Q: The target is a bacterial DUF6883 domain-containing protein: MKLPNAEQLVVGREKIEDYLLNPTHRYGASKAHCFGQFGFRAEHWELLAQSLREHGQLHEVTKVKQSVFGPRYEVDGTLPAPDGRTPRVRTVWQHDRGQQLAPRLVTAYPLEEVEP

The starting nanobody, numbered sequentially along its chain, is: QVQLVESGGGLVQPGGSLRLSCAASGSDFRFNVMGWYRQAPGKQRELVAHINDGGTTYYADSVKGRFTISRDNAKNTVYLQMNSLKPEDTAVYYCNEYPFDEGYDNDEDVWENGSWGQGTQVTVSS

Structure prediction before any mutation:
Amino acid sequence: MKLPNAEQLVVGREKIEDYLLNPTHRYGASKAHCFGQFGFRAEHWELLAQSLREHGQLHEVTKVKQSVFGPRYEVDGTLPAPDGRTPRVRTVWQHDRGQQLAPRLVTAYPLEEVEP
Amino acid sequence: QVQLVESGGGLVQPGGSLRLSCAASGSDFRFNVMGWYRQAPGKQRELVAHINDGGTTYYADSVKGRFTISRDNAKNTVYLQMNSLKPEDTAVYYCNEYPFDEGYDNDEDVWENGSWGQGTQVTVSS
Repeated sequence: MKLPNAEQLVVGREKIEDYLLNPTHRYGASKAHCFGQFGFRAEHWELLAQSLREHGQLHEVTKVKQSVFGPRYEVDGTLPAPDGRTPRVRTVWQHDRGQQLAPRLVTAYPLEEVEP
Repeated sequence: QVQLVESGGGLVQPGGSLRLSCAASGSDFRFNVMGWYRQAPGKQRELVAHINDGGTTYYADSVKGRFTISRDNAKNTVYLQMNSLKPEDTAVYYCNEYPFDEGYDNDEDVWENGSWGQGTQVTVSS
């Protein structure tokens, strides 16, 4: 129903600064554009990191996928943003086999197009 | 542009060791799954090893316990340490990257959309 050990979810600083809020990252640039439009900024990476942890704690798992590295979880739900909006966001979590106890963030993205 | 350049192949006797390197340029691969594949003459390309962005590894049964994949994110480089080599390990070895942590789309097409190196020959022969 919920992520295992959700109180200890891992969201790395580099994942936020160098990927999810990095507008020049090959795979992350579109995500950085979207989160930036909601008011998230790389110089305040802690805000997005904490918001993503709370997202994983609050909402239920919507999909589990088995991988060679361990289970991968999708969590869909609202994420309150600095600009006052509450977009629906998917967070994706990997629980690596043989790892410490909680899943780590893989990626995150809005489920809806951002409107001007 | 993404470029993957393998090196470290060569001729080695059975029981010997080689270390393959794969240097990546043109993109930051810290958050990607990296892998080694191999293809022997007349055979299909097969997975040898994967390593994800968290450092967790997966090995094909045929190499488990003999080969070790590792990564150095500061150098944007992936390694394959090959020990106890056998004639059956003779193949061209290819480095591959794909955006495993790109959760936006599809699990089935990730390696088709990834990047491949040109390969390095490993020959195990007495």

A: Every structure and change in binding here is a prediction, not a measurement.

Q: The first step is Y58D+E102I. The binder's Y58, in CDR2, rests against target V68, and its E102, in CDR3, forms a salt bridge with target K31. What is the verdict?

A: Predicted to be beneficial, so this becomes the current lead. D58 keeps the V68 contact and adds a salt bridge to target R97, while I102 trades K31 for target Y27. Binder Y104 also meets target V92, though salt bridges to target D18 and R26 disappear. Either the new charge pair or the added nonpolar contact could be responsible.

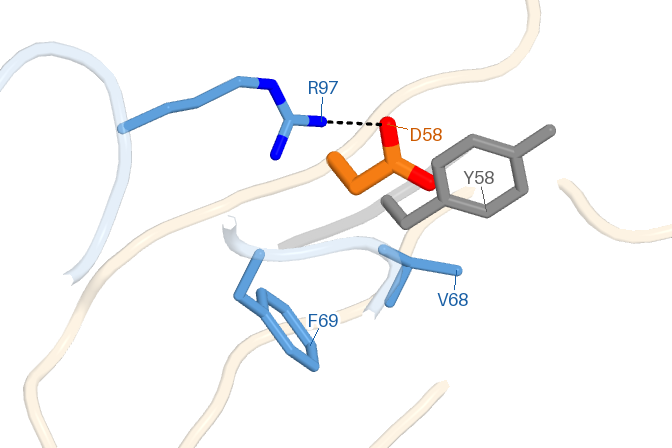
Y58D beside target V68, F69 and R97, with the old side chain gray, the new one orange and target residues blue. Each close-up shows one of several predicted models, with close polar atoms joined by dashes; some don't hold up in repeat predictions, and the text doesn't count them.

Q: G54 in CDR2 grazes target R104, and D101 in CDR3 lies against target Y19. What happens to binding with G54E+D101I?

A: Predicted binding drops sharply, and the current lead stays. E54 meets R104 without forming a salt bridge, and I101 touches target Y19 and V106. Position 54 may need glycine's small size or flexibility, but the contacts alone don't explain the loss.

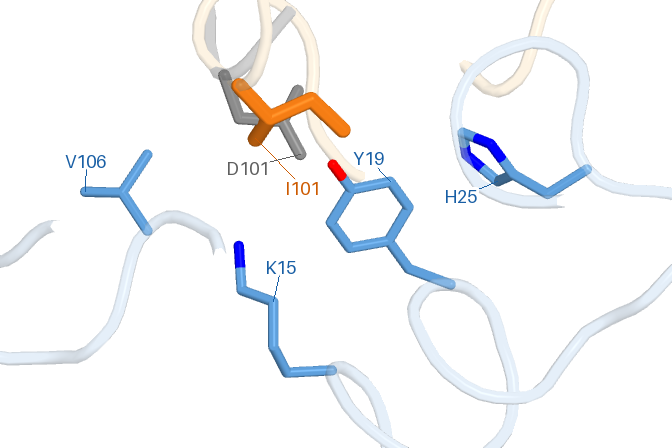
D101I with target K15, Y19, H25 and V106.

Q: D101 still touches target Y19, and E108, also in CDR3, skims target K65. Does D101V+E108S retain, exceed or fall short of the current lead's binding?

A: It is predicted to exceed it, and both mutations carry forward. V101 contacts target Y19 and Y27, S108 has no lasting contact, and binder Y104 gains target K65. A small hydrophobic residue plausibly suits those tyrosines, though E108S may contribute. Since isoleucine resembles valine, suspicion for the previous loss leans toward G54E.

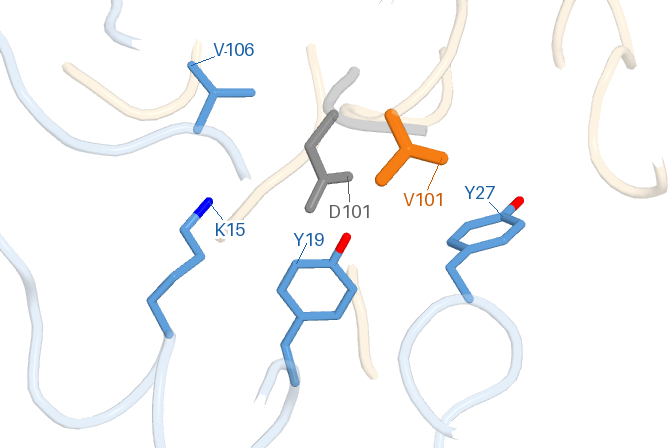
D101V with target K15, Y19, Y27 and V106.

Q: I51 in CDR2 brushes target F69, while F100 in CDR3 sits against target Y19 and H25. Does I51E+F100W do anything to binding?

A: Yes, it weakens modelled binding and is dropped. The binder shifts, W100 lies against target R72 and V106 instead, and E51 still hardly reaches F69. The hydrogen bond from binder D28 to target H25 is lost. The larger ring may not fit phenylalanine's place, or a charge at 51 may unsettle the nanobody's fold.

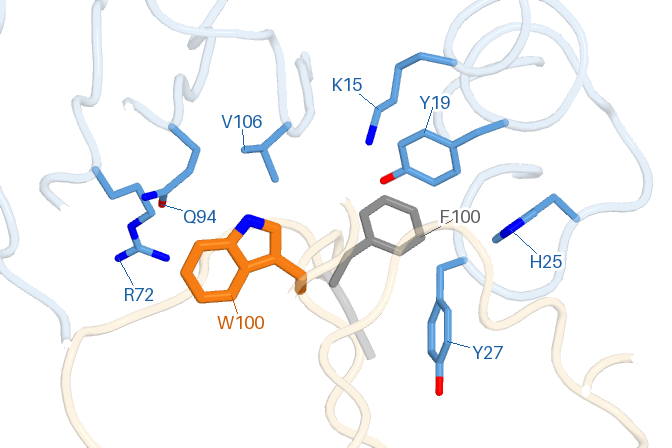
F100W with target Y19, H25, R72 and V106.

Q: In CDR2, N52 touches target F69 and hydrogen-bonds to target D96, while G54 lightly contacts target D96 and R104. Should N52M+G54D go into affinity maturation?

A: No; it is expected to undermine binding severely. The variant cannot be placed reliably on the target, so its contacts are unknown. Methionine cannot reproduce asparagine's hydrogen bonding, and an aspartate near D96 might be repelled.

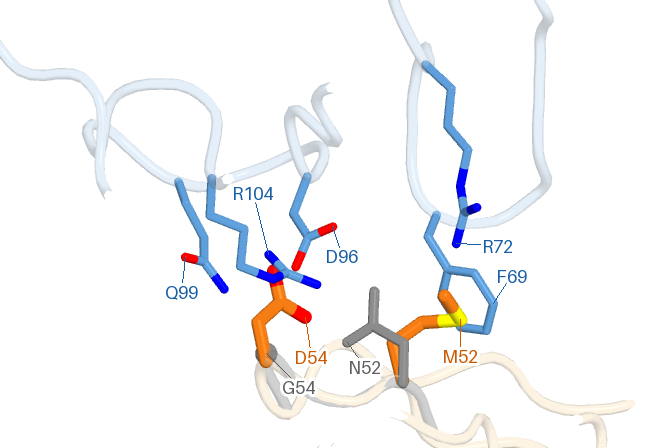
N52M+G54D laid onto the earlier design's pose, with target F69, D96 and R104.

Q: T56 in CDR2 contacts target F69, D96 and R97, with a hydrogen bond to D96. W111 in CDR3 has no stable target partner. Any binding penalty from T56L+W111L?

A: None; the prediction is a bonus, making this the current lead. L56 keeps the same neighbors without the hydrogen bond, and L111 also stays unengaged. Leucine may cover F69 better, but the gain can't be assigned to either mutation.

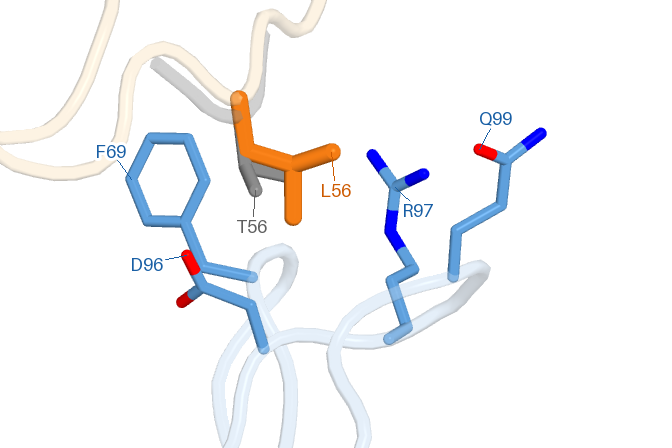
T56L with target F69, D96, R97 and Q99.

Q: V33 in CDR1 touches target F69, and binder F100 now rests on target Y19 and V106. Verdict on V33Q+F100H?

A: Strongly detrimental in the prediction, so it is discarded. Q33 still meets F69, but the binder moves and H100 only skims target R72 and V106. Both mutations put polar groups at hydrophobic contacts, which probably costs binding.

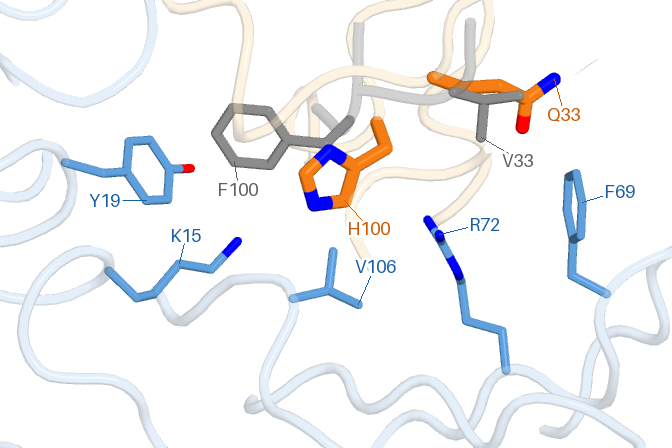
V33Q+F100H with target Y19, F69, R72 and V106.

Q: D28 in CDR1 touches and hydrogen-bonds to target H25, and binder F100 contacts target Y19 and V106. What happens if D28Y+F100M goes in?

A: Computed binding decreases, so the current lead stands. Y28 lies against target H25 and R26, hydrogen-bonding to the R26 backbone, while M100 moves to target Q94. The pose changes, and binder Y104 loses target K65 and R72. The new CDR1 contacts apparently don't make up for the disturbance to CDR3.

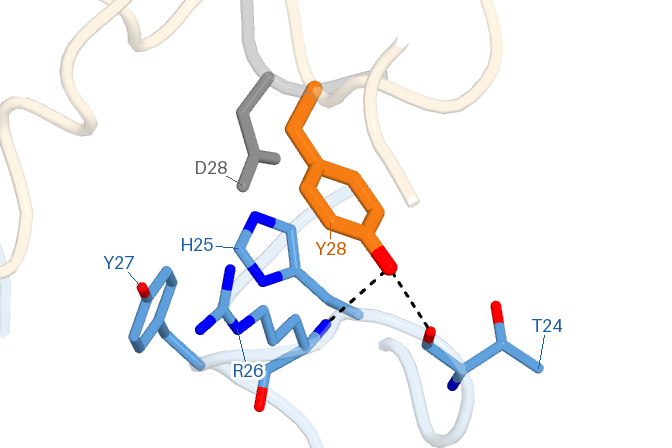
D28Y with target T24, H25, R26 and Y27.

Q: F31 in CDR1 lies along target E14 and K15, and G103 in CDR3 just reaches target K65. Does F31Q+G103Q match, exceed or fall short of the current lead?

A: Its predicted binding falls far short. In an altered pose, Q31 touches target Y19 and hydrogen-bonds to target H25, while Q103 brushes target S67 and R72. Binder F100 loses Y19. Removing the ring at 31 or restricting the backbone at 103 could each unseat the loops.

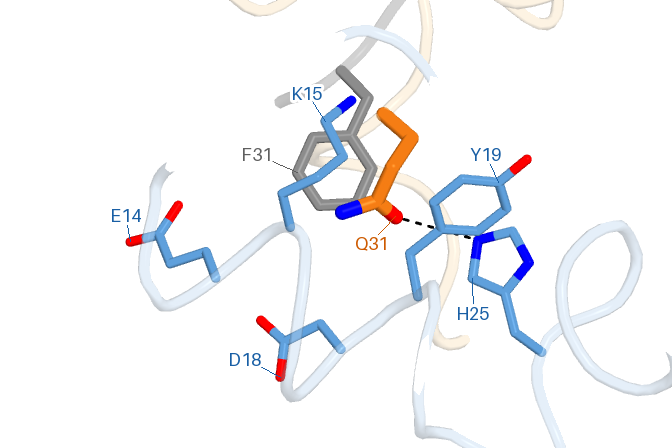
F31Q with target E14, K15, Y19 and H25.

Q: Binder D58 now touches target V68 without its earlier salt bridge, and V110 in CDR3 contacts target Y27. Does D58E+V110I do anything at all?

A: Not really; it is predicted to be neutral and isn't kept. E58 holds V68 and forms a salt bridge to target R97, while I110 loses Y27. The gain and loss may cancel, or both may be minor.

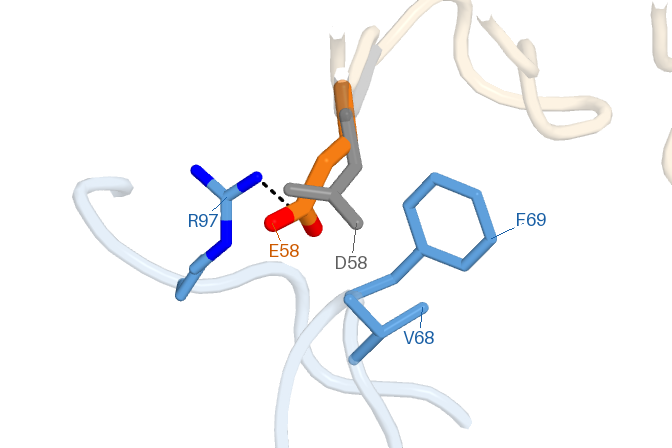
D58E with target V68, F69 and R97.

Q: R30 in CDR1 forms a salt bridge with target E14, and D109 in CDR3 grazes target R26 and Y27. Does R30Y+D109P belong in a maturation round?

A: No; it seems to undermine binding in the model. Y30 touches E14 and hydrogen-bonds to target D18, while P109 makes no lasting contact. The lost charge pair may matter, or proline may constrain CDR3 unfavorably.

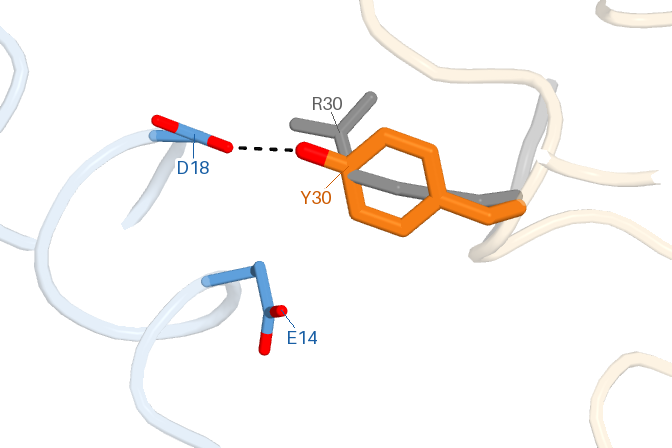
R30Y with target E14 and D18.

Q: Binder L56 sits against target F69, D96 and R97, and N106 in CDR3 against target Y109. Any penalty from L56T+N106S?

A: None is predicted, and no bonus either, so the current lead remains. T56 keeps those neighbors and restores the hydrogen bond to D96. S106 leaves Y109, and binder Y104 loses its backbone hydrogen bond there. Threonine and leucine both seem workable at 56.

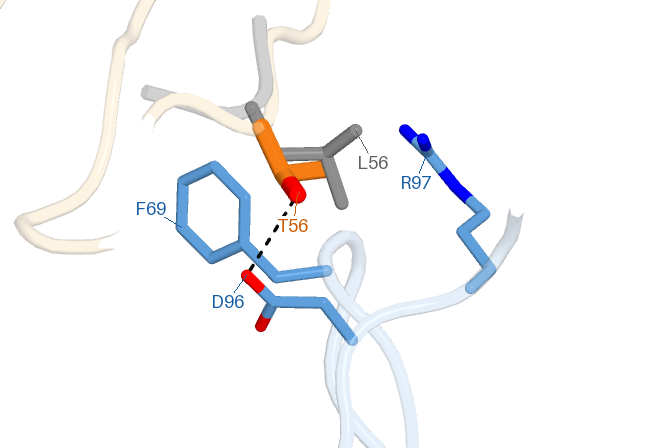
L56T with target F69, D96 and R97.

Q: Binder F31 contacts target E14 and K15, while binder I51 hardly reaches target F69. What is the verdict on F31E+I51G?

A: Predicted to be severely detrimental, and it is rejected. No dependable bound arrangement emerges. Plausibly, glutamate is repelled by target E14, or glycine at 51 removes support beneath CDR2.

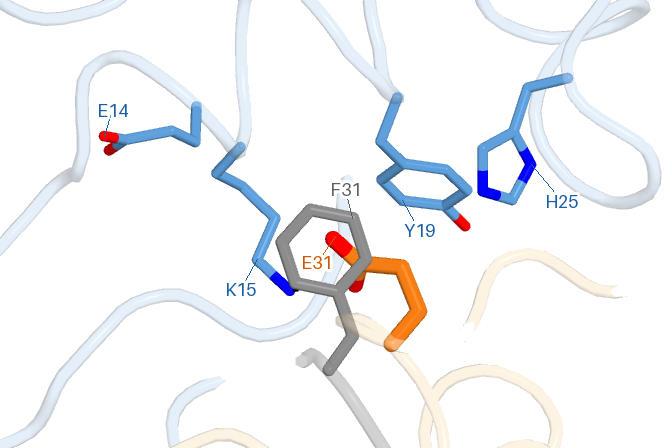
F31E with target E14, K15, Y19 and H25.

Q: Binder N52 touches target F69 and hydrogen-bonds to target D96, and binder G103 skims target K65. What does N52G+G103Y do to binding?

A: Binding is expected to decrease, so neither is kept. G52 loses the hydrogen bond and most of its F69 contact, and Y103 finds no stable partner. Giving up asparagine's interactions is a likely cost, though bulk at 103 may also hurt.

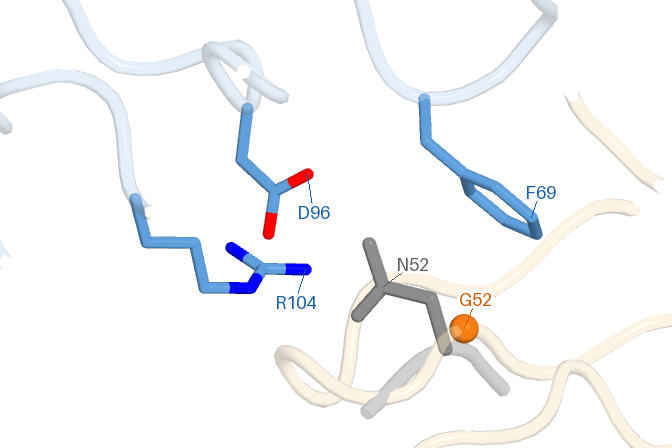
N52G with target F69, D96 and R104.

Q: Binder N106 touches target Y109, while binder L111 has no regular target contact. Does N106S+L111W retain, exceed or fall short of the current lead's binding?

A: It retains it in the prediction, and the current lead is unchanged. Neither new residue engages the target, and binder V110 loses target Y27. Those contacts at 106 and 110 look dispensable. Alongside N106S, neither reversal of T56L+W111L has a clear cost, so that earlier gain stays unassigned.

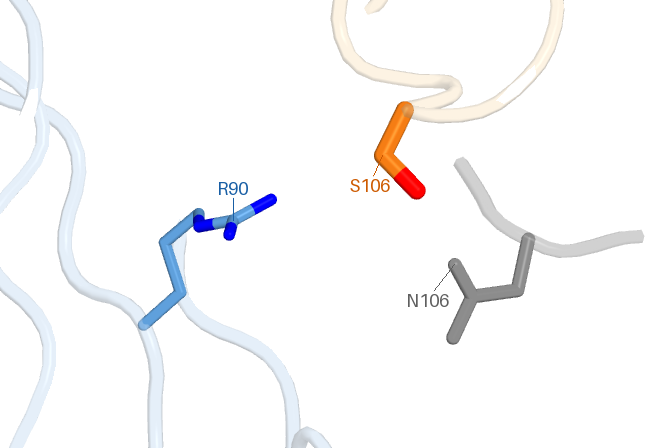
N106S near target R90, with the old binder laid onto the new pose.

Q: Binder D28 hydrogen-bonds to target H25, and binder N106 rests on target Y109. Does D28M+N106V affect binding?

A: Yes, it greatly weakens predicted binding and is set aside. M28 touches target R26 instead, V106 only brushes target F69, and binder F100 leaves target Y19. Since serine at 106 is tolerated, losing the H25 hydrogen bond is a reasonable suspect, though branched valine could distort CDR3.

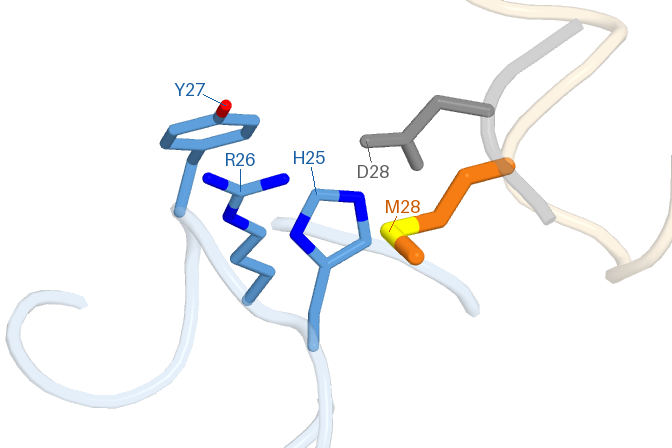
D28M with target H25, R26 and Y27.

Q: Binder F31 lies along target E14 and K15. Y104 in CDR3 nestles among target K65, R72, E74, V92 and T107, with a backbone hydrogen bond to target Y109. Should F31W+Y104W go forward?

A: No; modelled binding suffers badly. W31 keeps its neighbors, but W104 merely grazes R72, the binder shifts, and its D105 loses a salt bridge to target K31. Tryptophan may be too large for the tyrosine's site, although W31 could share the blame.

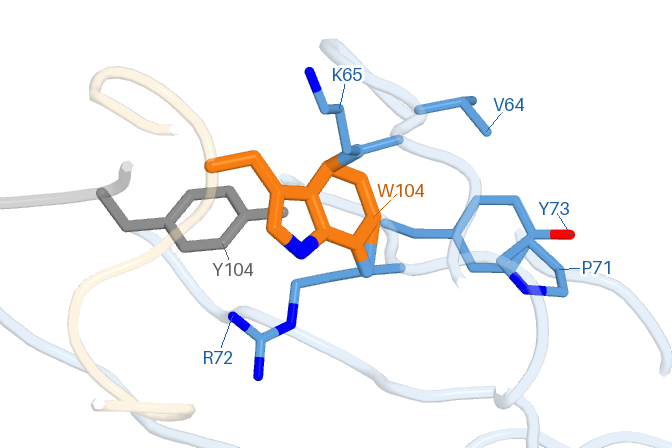
Y104W near target K65, P71 and R72, with the old binder laid onto the new pose.

Q: Binder L56 contacts target F69, D96 and R97, and binder F100 contacts target Y19 and V106. Is there a penalty for L56K+F100V?

A: Yes, a penalty is predicted, so the current lead holds. K56 keeps those neighbors and hydrogen-bonds to the R97 backbone, but V100 scarcely reaches target R72 and V106. The pose moves, and binder Y104 loses target K65, R72 and V92. Valine is probably too small to replace the ring, though lysine beside R97 may also be unfavorable.

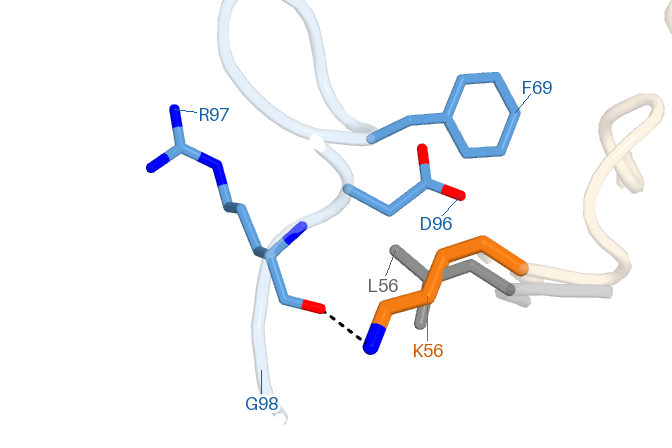
L56K with target F69, D96, R97 and G98.

Q: Which design comes out best overall?

A: The one carrying Y58D+E102I, D101V+E108S and T56L+W111L. It is predicted to bind far better than the start, with a confidently modelled interface: QVQLVESGGGLVQPGGSLRLSCAASGSDFRFNVMGWYRQAPGKQRELVAHINDGGLTDYADSVKGRFTISRDNAKNTVYLQMNSLKPEDTAVYYCNEYPFVIGYDNDSDVLENGSWGQGTQVTVSS

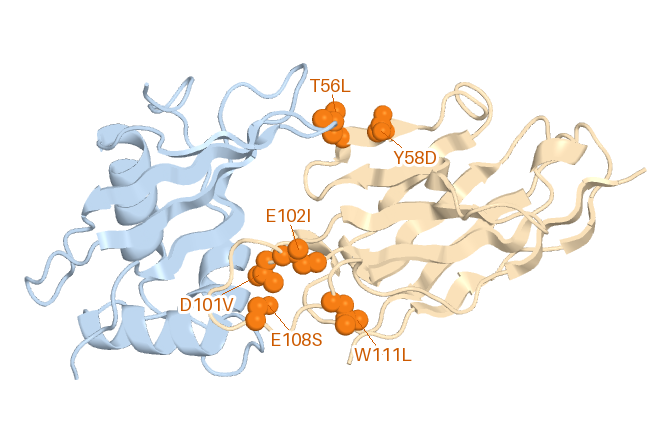
The final complex, with the target pale blue, the binder pale orange and side chains that differ from the start as orange spheres.

Q: What does this target want from a binder?

A: The predictions favor a hydrophobic CDR3 stretch, with F100, V101 and I102 near target Y19, Y27 and V106, followed by Y104 among target K65, R72 and V92, and acidic D105 opposite target K31. Around target F69, they favor binder V33 and H50, N52 hydrogen-bonding to target D96, and leucine or threonine at 56. Either acidic residue suits position 58, near target R97. In CDR1, they favor D28 at target H25, positive R30 at target E14, and the F31 ring along target E14 and K15.

Because the mutations come in pairs, individual preferences remain inferences. Still, the predictions disfavor every tested variant that replaces binder D28, F31, I51, N52, F100 or Y104, or adds a side chain at G54 or G103. Serine at 106, isoleucine at 110 and tryptophan at 111 appear tolerated. An extra hydrogen bond is not expected to help when it comes with displacement of the binder's F100 or Y104.